The target is a putative gamma-glutamylcyclotransferase from Paradevosia shaoguanensis, and the sequence used here may be one domain of the protein.

Target sequence: MPPQLPLFVYGTLRDGDIRALVIGREPALTVARSPGLAVVGFPGKSYPALVSDAAGVAEGLLLTDLAAAEWAALDAYEGAEYERRIIMVDVDGVMGEAVVYWPLVAVRADSALWSLDRWQRNHKAAFLIEEARGRP

The binder is a 116-residue nanobody, and both chains are numbered sequentially, with no antibody numbering scheme.

Starting design: QVQLQESGGGLVQPGGSLRLSCAASGDTSNILLMGWYRQSPGKQRELVATILRDGSTEHVYSVKGRFTISRENAKNAWYLQMNSLKPEDTGVYYCHALLVLLRESWGQGTQVTVSS

The two are predicted to dock like this:
């Protein structure tokens, strides 16, 4: 069987309650970063977008050993605004490939940086309610 | 599975107070967020307040400063303290739980009537 690539998460899926909401369990996690990218606000949304930024770095987590049903749940969660792409991710100086959900709508690189901590304080509760109502 | 049961509704005069209770049973460790909703006659059900696992709360503007959502972990119970009640607060109040895997549970509702 071909090896599966890990998933790099840089936004709301860095929150443990969001992972429980979507896949129902805590997968194996590794702290990771992706050079040449930045995590910025998605216009009109509380959640972020990933953009190219030569001077930037995207901080995140690698999720490993995801089952087919869990990948399907993640695809449904990310919806039509994102698509899977392969990027390079650094774990303790070792570069490797990972899947990431990349925004389909162009987001400007000069957009404000997105903060998980600020989102958790200001947006998480409303976001969870909106997800329960079934966004596409 | 999680079952929710509300209590504490009733008839109260304007300016009065009520405390609604929501008792949860079943797989309560699966609850990610609890909320109170209300439905006024002729209107859609609307959110009133939420509380996350970490205890942080949010209230809609119309009830802020008058209503307080809270939790008692030892009893698997959640509360809505309603003070300074107004006639527009009249409606059926529902307890809501958001669970893992995008599941949710609702209580049966409890009537609150604010009338002079």
């Amino acid at each position: 069987m071909p090896p599966q690539l890990p998933l790099f998460v840089y936004g709301t899926l860095r929150d443990g309650d969001i992972r429980a909401l979507v896949i129902g369990r805590e997968p194996a996690l590794t702290v990771a970063r992706s050079p040449g990218l930045a995590v910025v606000g998605f216009p009109g949304k509380s959640y972020p977008a990933l953009v190219s930024d030569a001077a930037g770095v995207a901080e995140g987590l690698l999720l490993t050993d995801l089952a087919a049903a869990e990948w399907a749940a993640l695809d449904a969660y990310e919806g039509a605004e994102y698509e899977r792409r392969i990027i390079m991710v650094d774990v303790d100086g070792v570069m490797g490939e990972a899947v990431v959900y990349w925004p389909l709508v162009a987001v400007r690189a000069d957009s404000a940086l997105w903060s998980l901590d600020r989102w958790q304080r200001n947006h998480k509760a409303a976001f969870l309610i909106e997800e329960a109502r079934g966004r596409p | 599975q999680v079952q929710l049961q509300e209590s504490g509704g009733g008839l109260v005069q304007p300016g009065g107070s009520l405390r609604l209770s929501c008792a949860a049973s079943g797989d309560t460790s699966n609850i990610l967020l609890m909320g109170w909703y209300r439905q006024s006659p002729g209107k859609q059900r609307e959110l009133v307040a939420t509380i996350l696992r970490d205890g942080s709360t949010e209230h809609v503007y119309s009830v802020k400063g008058r209503f307080t959502i809270s939790r008692e972990n030892a009893k698997n119970a959640w509360y809505l303290q309603m003070n300074s009640l107004k006639p527009e607060d009249t409606g059926v109040y529902y307890c809501h739980a958001l669970l893992v895997l995008l599941r949710e549970s609702w209580g049966q509702g409890t009537q609150v009537t604010v009338s002079s």

The site is largely helical and spans two stretches of the target. One runs from G16 to the loop residue G24 and includes D17, A20, L21 and I23. The other runs from K124 to R133, with the nonpolar A125, L128, I129 and A132 among charged neighbours. All structures and outcomes here are computed predictions, with no measured affinity behind them.

At the start, the binder's CDR1 rests L32 on target A20 and L21, and L33 on target A125, L128 and I129. In CDR2, L52 lies against target K124 and A125, and R53 forms a salt bridge with target D17. In CDR3, L98 sits among target L21, L128 and A132, while the backbone of L101 and L102 hydrogen-bonds to the target's backbone around A20 and L21. Every swap is in the binder, and each variant is compared with the parent, the best design so far.

L32Y/R53E gives a large predicted loss. The variant has no reliable docked arrangement, so its contacts cannot be read. Glutamate would put a negative charge where R53 paired with target D17, and tyrosine would add bulk where L32 met target A20 and L21. Either could be responsible.

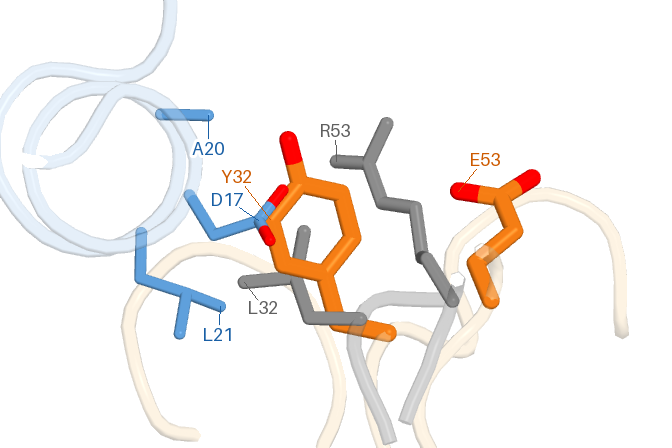
L32Y/R53E beside target D17, A20 and L21, with old side chains gray, new ones orange and target residues blue. Here and below, any dashes link polar atoms that lie close in one sampled model; the text counts only contacts that most of the models share.

E58D/V100N/L102K brings a large predicted gain. In CDR3, K102 keeps the leucine's backbone hydrogen bond and packing with target L21, and adds a salt bridge to target E131. Lysine plausibly suits this spot because its chain is nonpolar and its tip is positive. N100 stays on target A20 and hydrogen-bonds to the backbone of G24, while D58 in CDR2 gives up target A125.

Elsewhere, the binder's framework residue Y37 gains a hydrogen bond to target R133, its E104 gains a salt bridge to the same arginine, and its T50 slips away from target I129. The credit cannot be divided among the swaps, and all three are carried into the new parent.

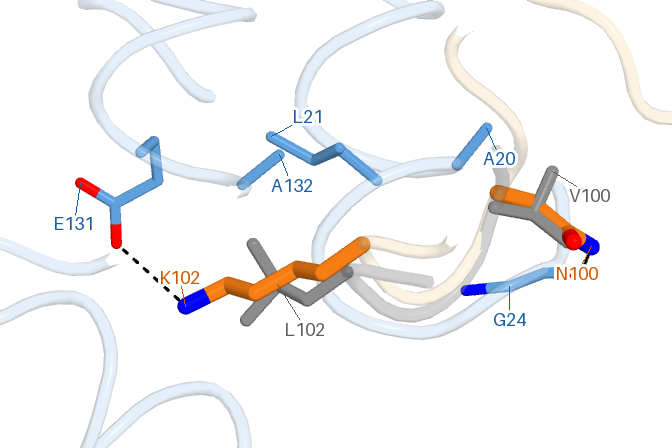
L102K and V100N with target A20, L21, G24, E131 and A132.

With L33M/R53S/L101V, the result is a large predicted loss. M33 reaches the same target residues as the leucine did, but S53 offers target D17 only a hydrogen bond in place of a salt bridge. V101 keeps its backbone bonds yet no longer reaches target I23 and G24. The missing charge and the shorter side chain may both matter.

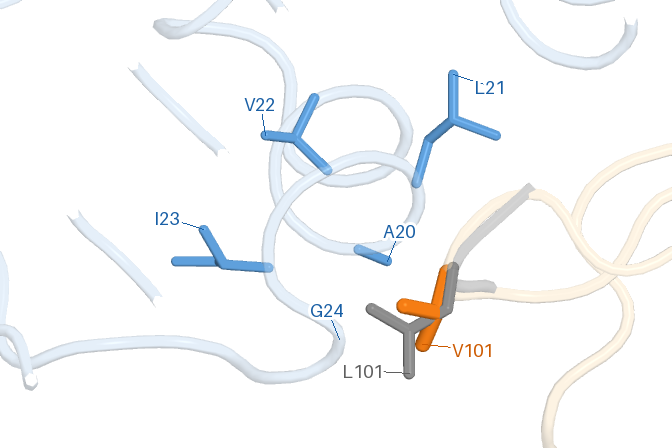
L101V with target residues A20 through G24.

L52V/E104H also comes out as a large predicted loss. The shorter V52 holds on to target A125 but loses K124, whose long side chain offers a nonpolar surface. H104, in CDR3, lies against target A132 and abandons the salt bridge with R133. The variant seems to loosen its hold at both ends of this helical stretch.

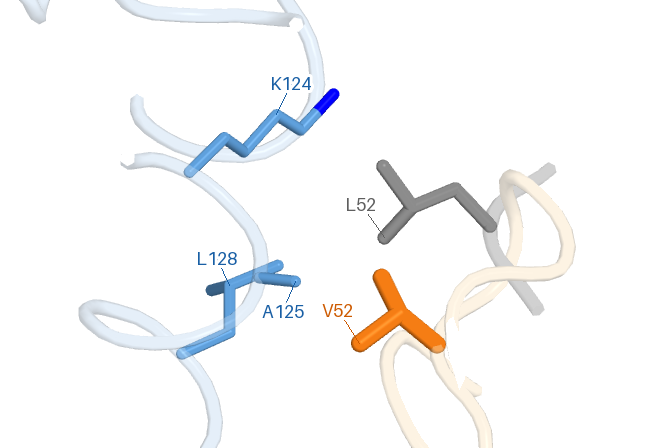
L52V with target K124, A125 and L128.

For L52F/L98H/K102Y, the predicted loss is large. No dependable placement on the target emerges. Judging from the parent, histidine would bring a polar ring into the nonpolar patch of target L21, L128 and A132, and tyrosine would remove the charge that pairs with E131. Phenylalanine adds bulk near target K124 as well, so the cause stays open.

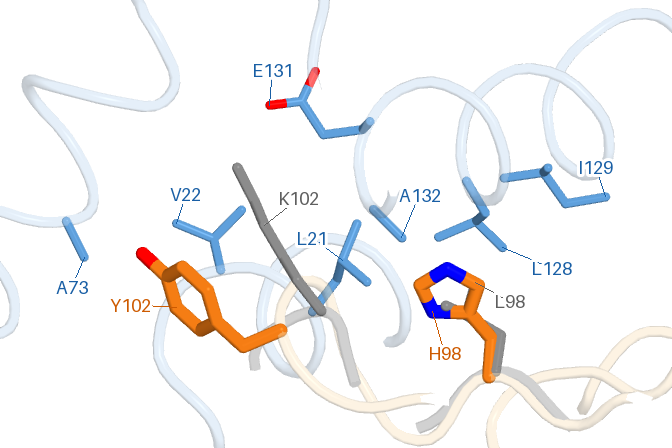
K102Y and L98H laid onto the parent's pose, near target L21, L128, I129, E131 and A132.

T50D/L52F leads to a large predicted loss. F52 keeps target K124 and A125 and extends to L128, but the binder's L33 loses A125, perhaps displaced by the ring. D50, like the threonine before it, only grazes target I129, though it now brings a charge close to that nonpolar side chain. Either crowding or a poorly accommodated charge could explain the result.

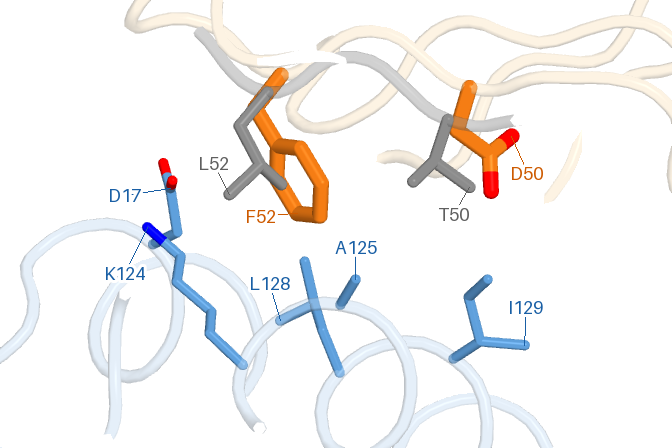
L52F and T50D with target D17, K124, A125, L128 and I129.

R53K/L98I leaves predicted binding essentially unchanged, and the parent stays. K53 preserves the salt bridge to target D17, suggesting that either positive side chain can serve. I98 keeps target A132 and moves from L21 and L128 to I129, still on nonpolar surface. The binder's E104 loses its salt bridge to target R133 with no net cost, so that pairing may be dispensable.

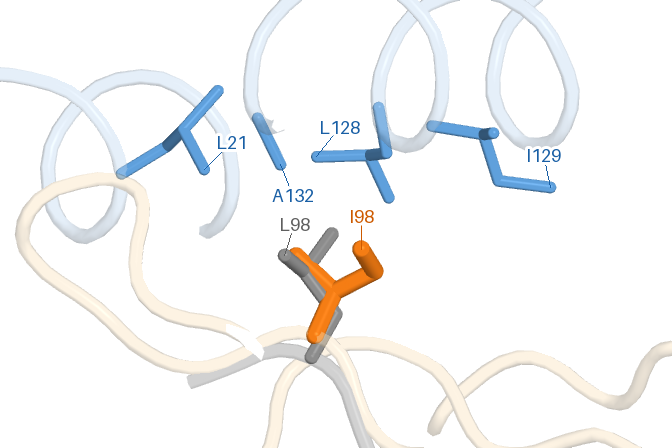
L98I with target L21, L128, I129 and A132.

L99Y/L101E/K102P produces a clear predicted loss. Position 99 only brushes target L21 before and after, while E101 and P102 make no lasting contact with the target. Proline has no backbone NH to donate, and glutamate is a poor match for target I23, which may explain why this part of CDR3 lets go. The binder's N100 picks up a hydrogen bond to the backbone of target L21, possibly softening the loss.

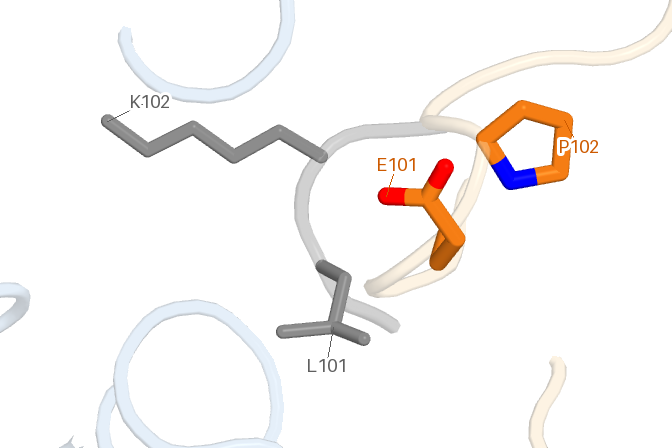
L101E and K102P, with the old binder laid onto the new pose and no target residue close enough to be drawn.

L33Y/E104S registers a large predicted loss. The model finds no convincing complex. In the parent, L33 fits against target A125, L128 and I129, where a larger ring with a hydroxyl may be hard to house. Serine also removes the charge facing target R133, and the two effects cannot be separated.

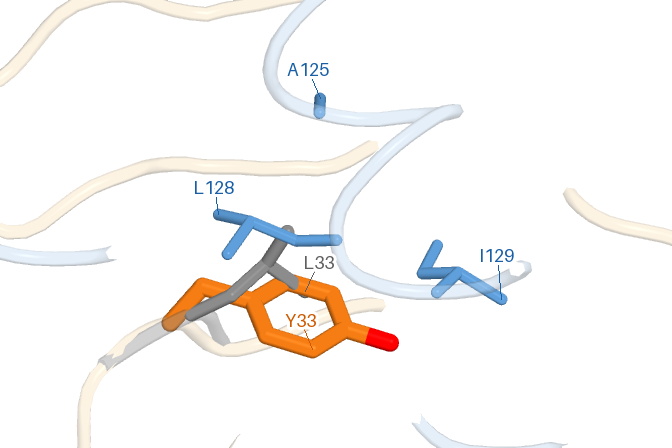
L33Y laid onto the parent's pose, beside target A125, L128 and I129.

From L101F/E104Y comes a large predicted loss. F101 keeps the backbone bonds to target A20 and L21, but its ring lies on V22 and I23 and leaves G24. Y104 finds no stable partner, and the binder's Y37 loses its hydrogen bond to target R133. Losing these polar contacts with the arginine may contribute, as may the altered fit at 101.

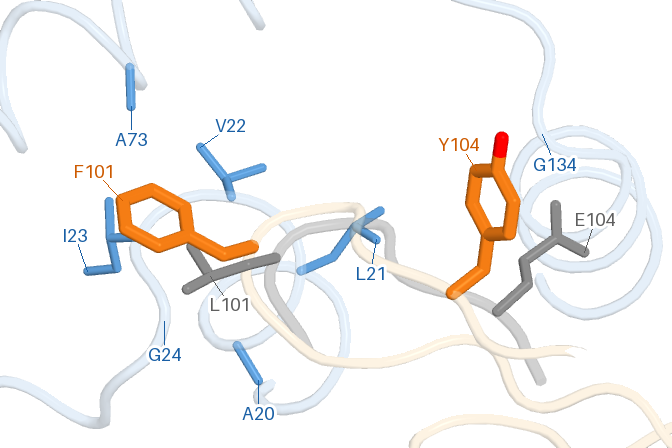
L101F and E104Y with target A20 through G24, A73 and G134.

L52W/L98Y results in a large predicted loss. Its position on the target is too uncertain to assign contacts. Both swaps put large aromatic groups where leucines lay against the target's helical surface, near A125 and A132. Alanines on a helix leave only shallow room, so crowding is a reasonable guess.

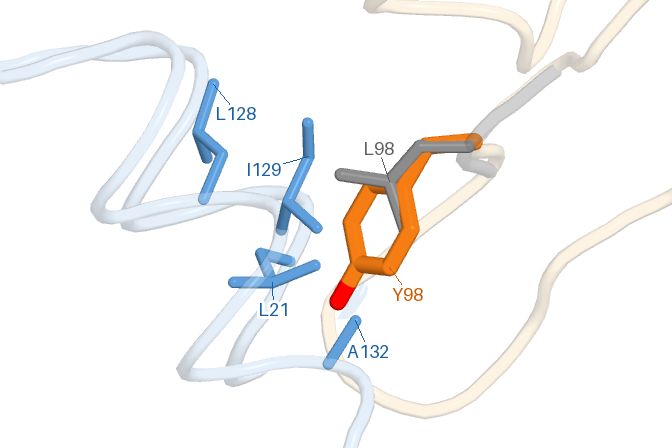
L98Y laid onto the parent's pose, among target L21, L128, I129 and A132.

L32I/L33F/N100E shows a large predicted loss. I32 touches more of the target, adding D17 and L128, whereas F33 loses A125. E100 stays against target A20 and G24 but lacks asparagine's side-chain donor, and the hydrogen bond to G24 goes. The binder's Y37 also loses its bond to target R133. The bulkier F33 may shift how the binder sits, and the wider reach at 32 does not rescue the variant.

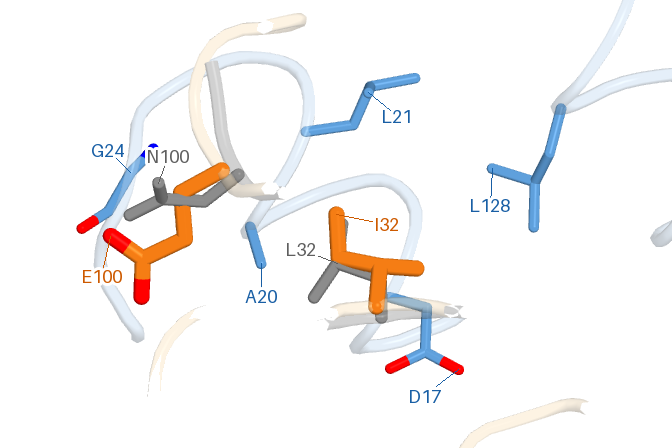
L32I and N100E with target D17, A20, L21, G24 and L128.

The outcome for L52G/L99M/L101F is a large predicted loss. Glycine has no side chain to lay against target K124 and A125, and the binder's L33 also loses target L128. M99 remains peripheral, and F101 retains the leucine's contacts this time. The emptied position 52 is the most visible cause, though it is not tested alone.

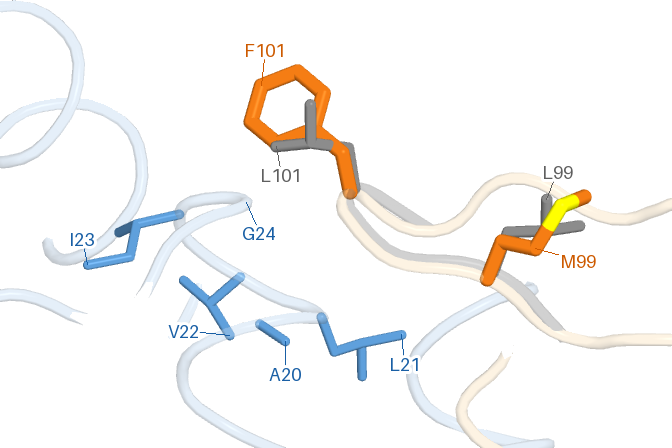
L101F and L99M with target A20, L21, V22, I23 and G24.

L99S/L101A carries a large predicted loss. S99 stays at the fringe of target L21. A101 keeps the backbone bonds to target A20 and L21 but, like valine earlier, falls short of I23 and G24. This suggests that backbone pairing needs side-chain packing beside it, although a role for L99 in shaping the binder's loop cannot be excluded.

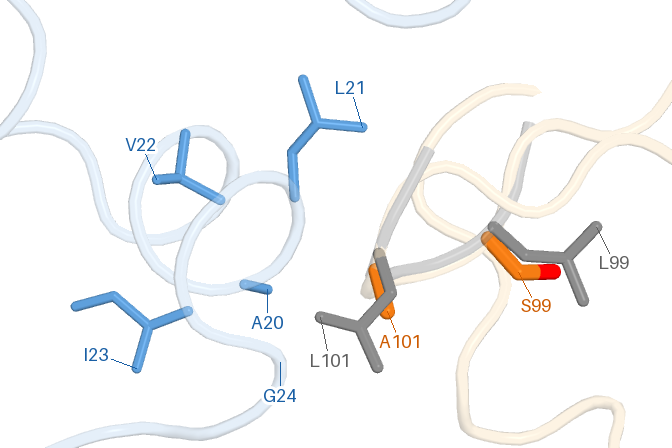
L101A and L99S beside the target stretch from A20 to G24.

M34V/L98V yields a clear predicted gain. V98 keeps target L128 and A132 and exchanges L21 for I129, so a compact branched side chain may sit more comfortably against this helix. Position 34, in CDR1, has no persistent target contact with either residue, and any effect there would be indirect. The binder's N100 loses its hydrogen bond to target G24, and the contacts alone do not account for the gain. Both swaps pass into the new parent.

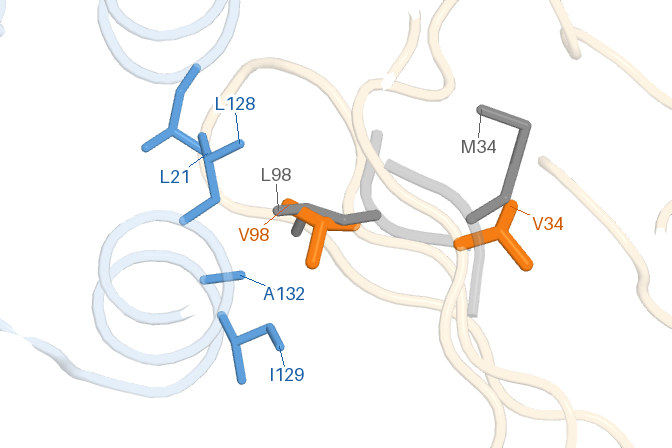
L98V and M34V with target L21, L128, I129 and A132.

L52R/L101Y returns a large predicted loss. R52 hydrogen-bonds to the backbone of target Q120, but it leaves A125 and brings a positive charge close to K124, where repulsion is likely. Y101 preserves the leucine's contacts, and the binder's N100 regains its bond to target G24. The added hydrogen bonds do not appear to offset the poorer match at 52.

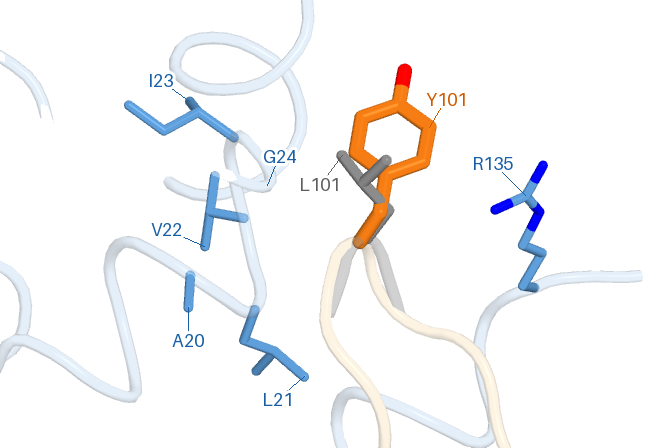
L101Y with target A20 through G24 and R135.

V34M/N100A/K102R makes no appreciable predicted difference, and the parent is kept. R102 retains the backbone bond to target L21 and the salt bridge to E131, and also reaches Y77 and R135. A100 keeps target A20 but loses G24, while M34 remains out of contact. Unless opposing effects cancel, 102 accepts either positive residue, and neither N100 nor V34 is essential.

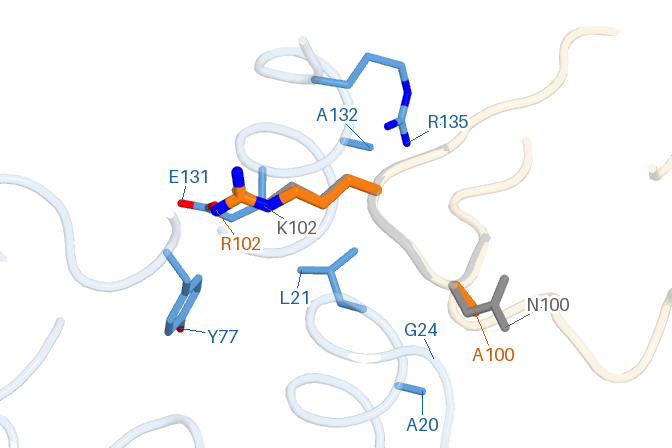
K102R and N100A with target A20, L21, G24, Y77, E131, A132 and R135.

The best design overall is the M34V/L98V variant, which carries M34V/E58D/L98V/V100N/L102K relative to the start. It represents a large predicted gain over the starting design, and its interface is modelled with confidence.

Final design: QVQLQESGGGLVQPGGSLRLSCAASGDTSNILLVGWYRQSPGKQRELVATILRDGSTDHVYSVKGRFTISRENAKNAWYLQMNSLKPEDTGVYYCHAVLNLKRESWGQGTQVTVSS

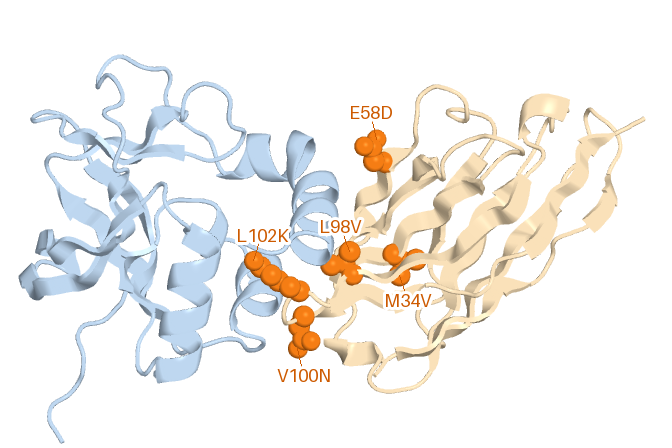
The whole final complex, with the target pale blue, the binder pale orange and side chains that differ from the start as orange spheres.

For this target, the predictions favor a moderately sized aliphatic core with matched charges around it, though every inference rests on swaps made in combination. The core keeps leucine at binder position 32 for target A20 and L21, at 33 for A125, L128 and I129, and at 52 for K124 and A125. Binder position 98 does best with valine, against target L128, I129 and A132, and appears to tolerate isoleucine. The CDR3 backbone at 101 and 102 should stay paired with target A20 and L21, with leucine at 101 covering I23 and G24.

Around that core, the predictions favor lysine or arginine at binder position 53 for target D17 and at 102 for target E131. The binder's Y37 and E104 meet target R133, although the salt bridge from E104 looks less critical, and position 100 accepts asparagine or alanine. The changes to avoid are those that accompany predicted losses: aromatic rings at 32, 33, 52, 98 or 101, shorter side chains at 52 or 101, proline at 102, and like charges facing target D17 or K124.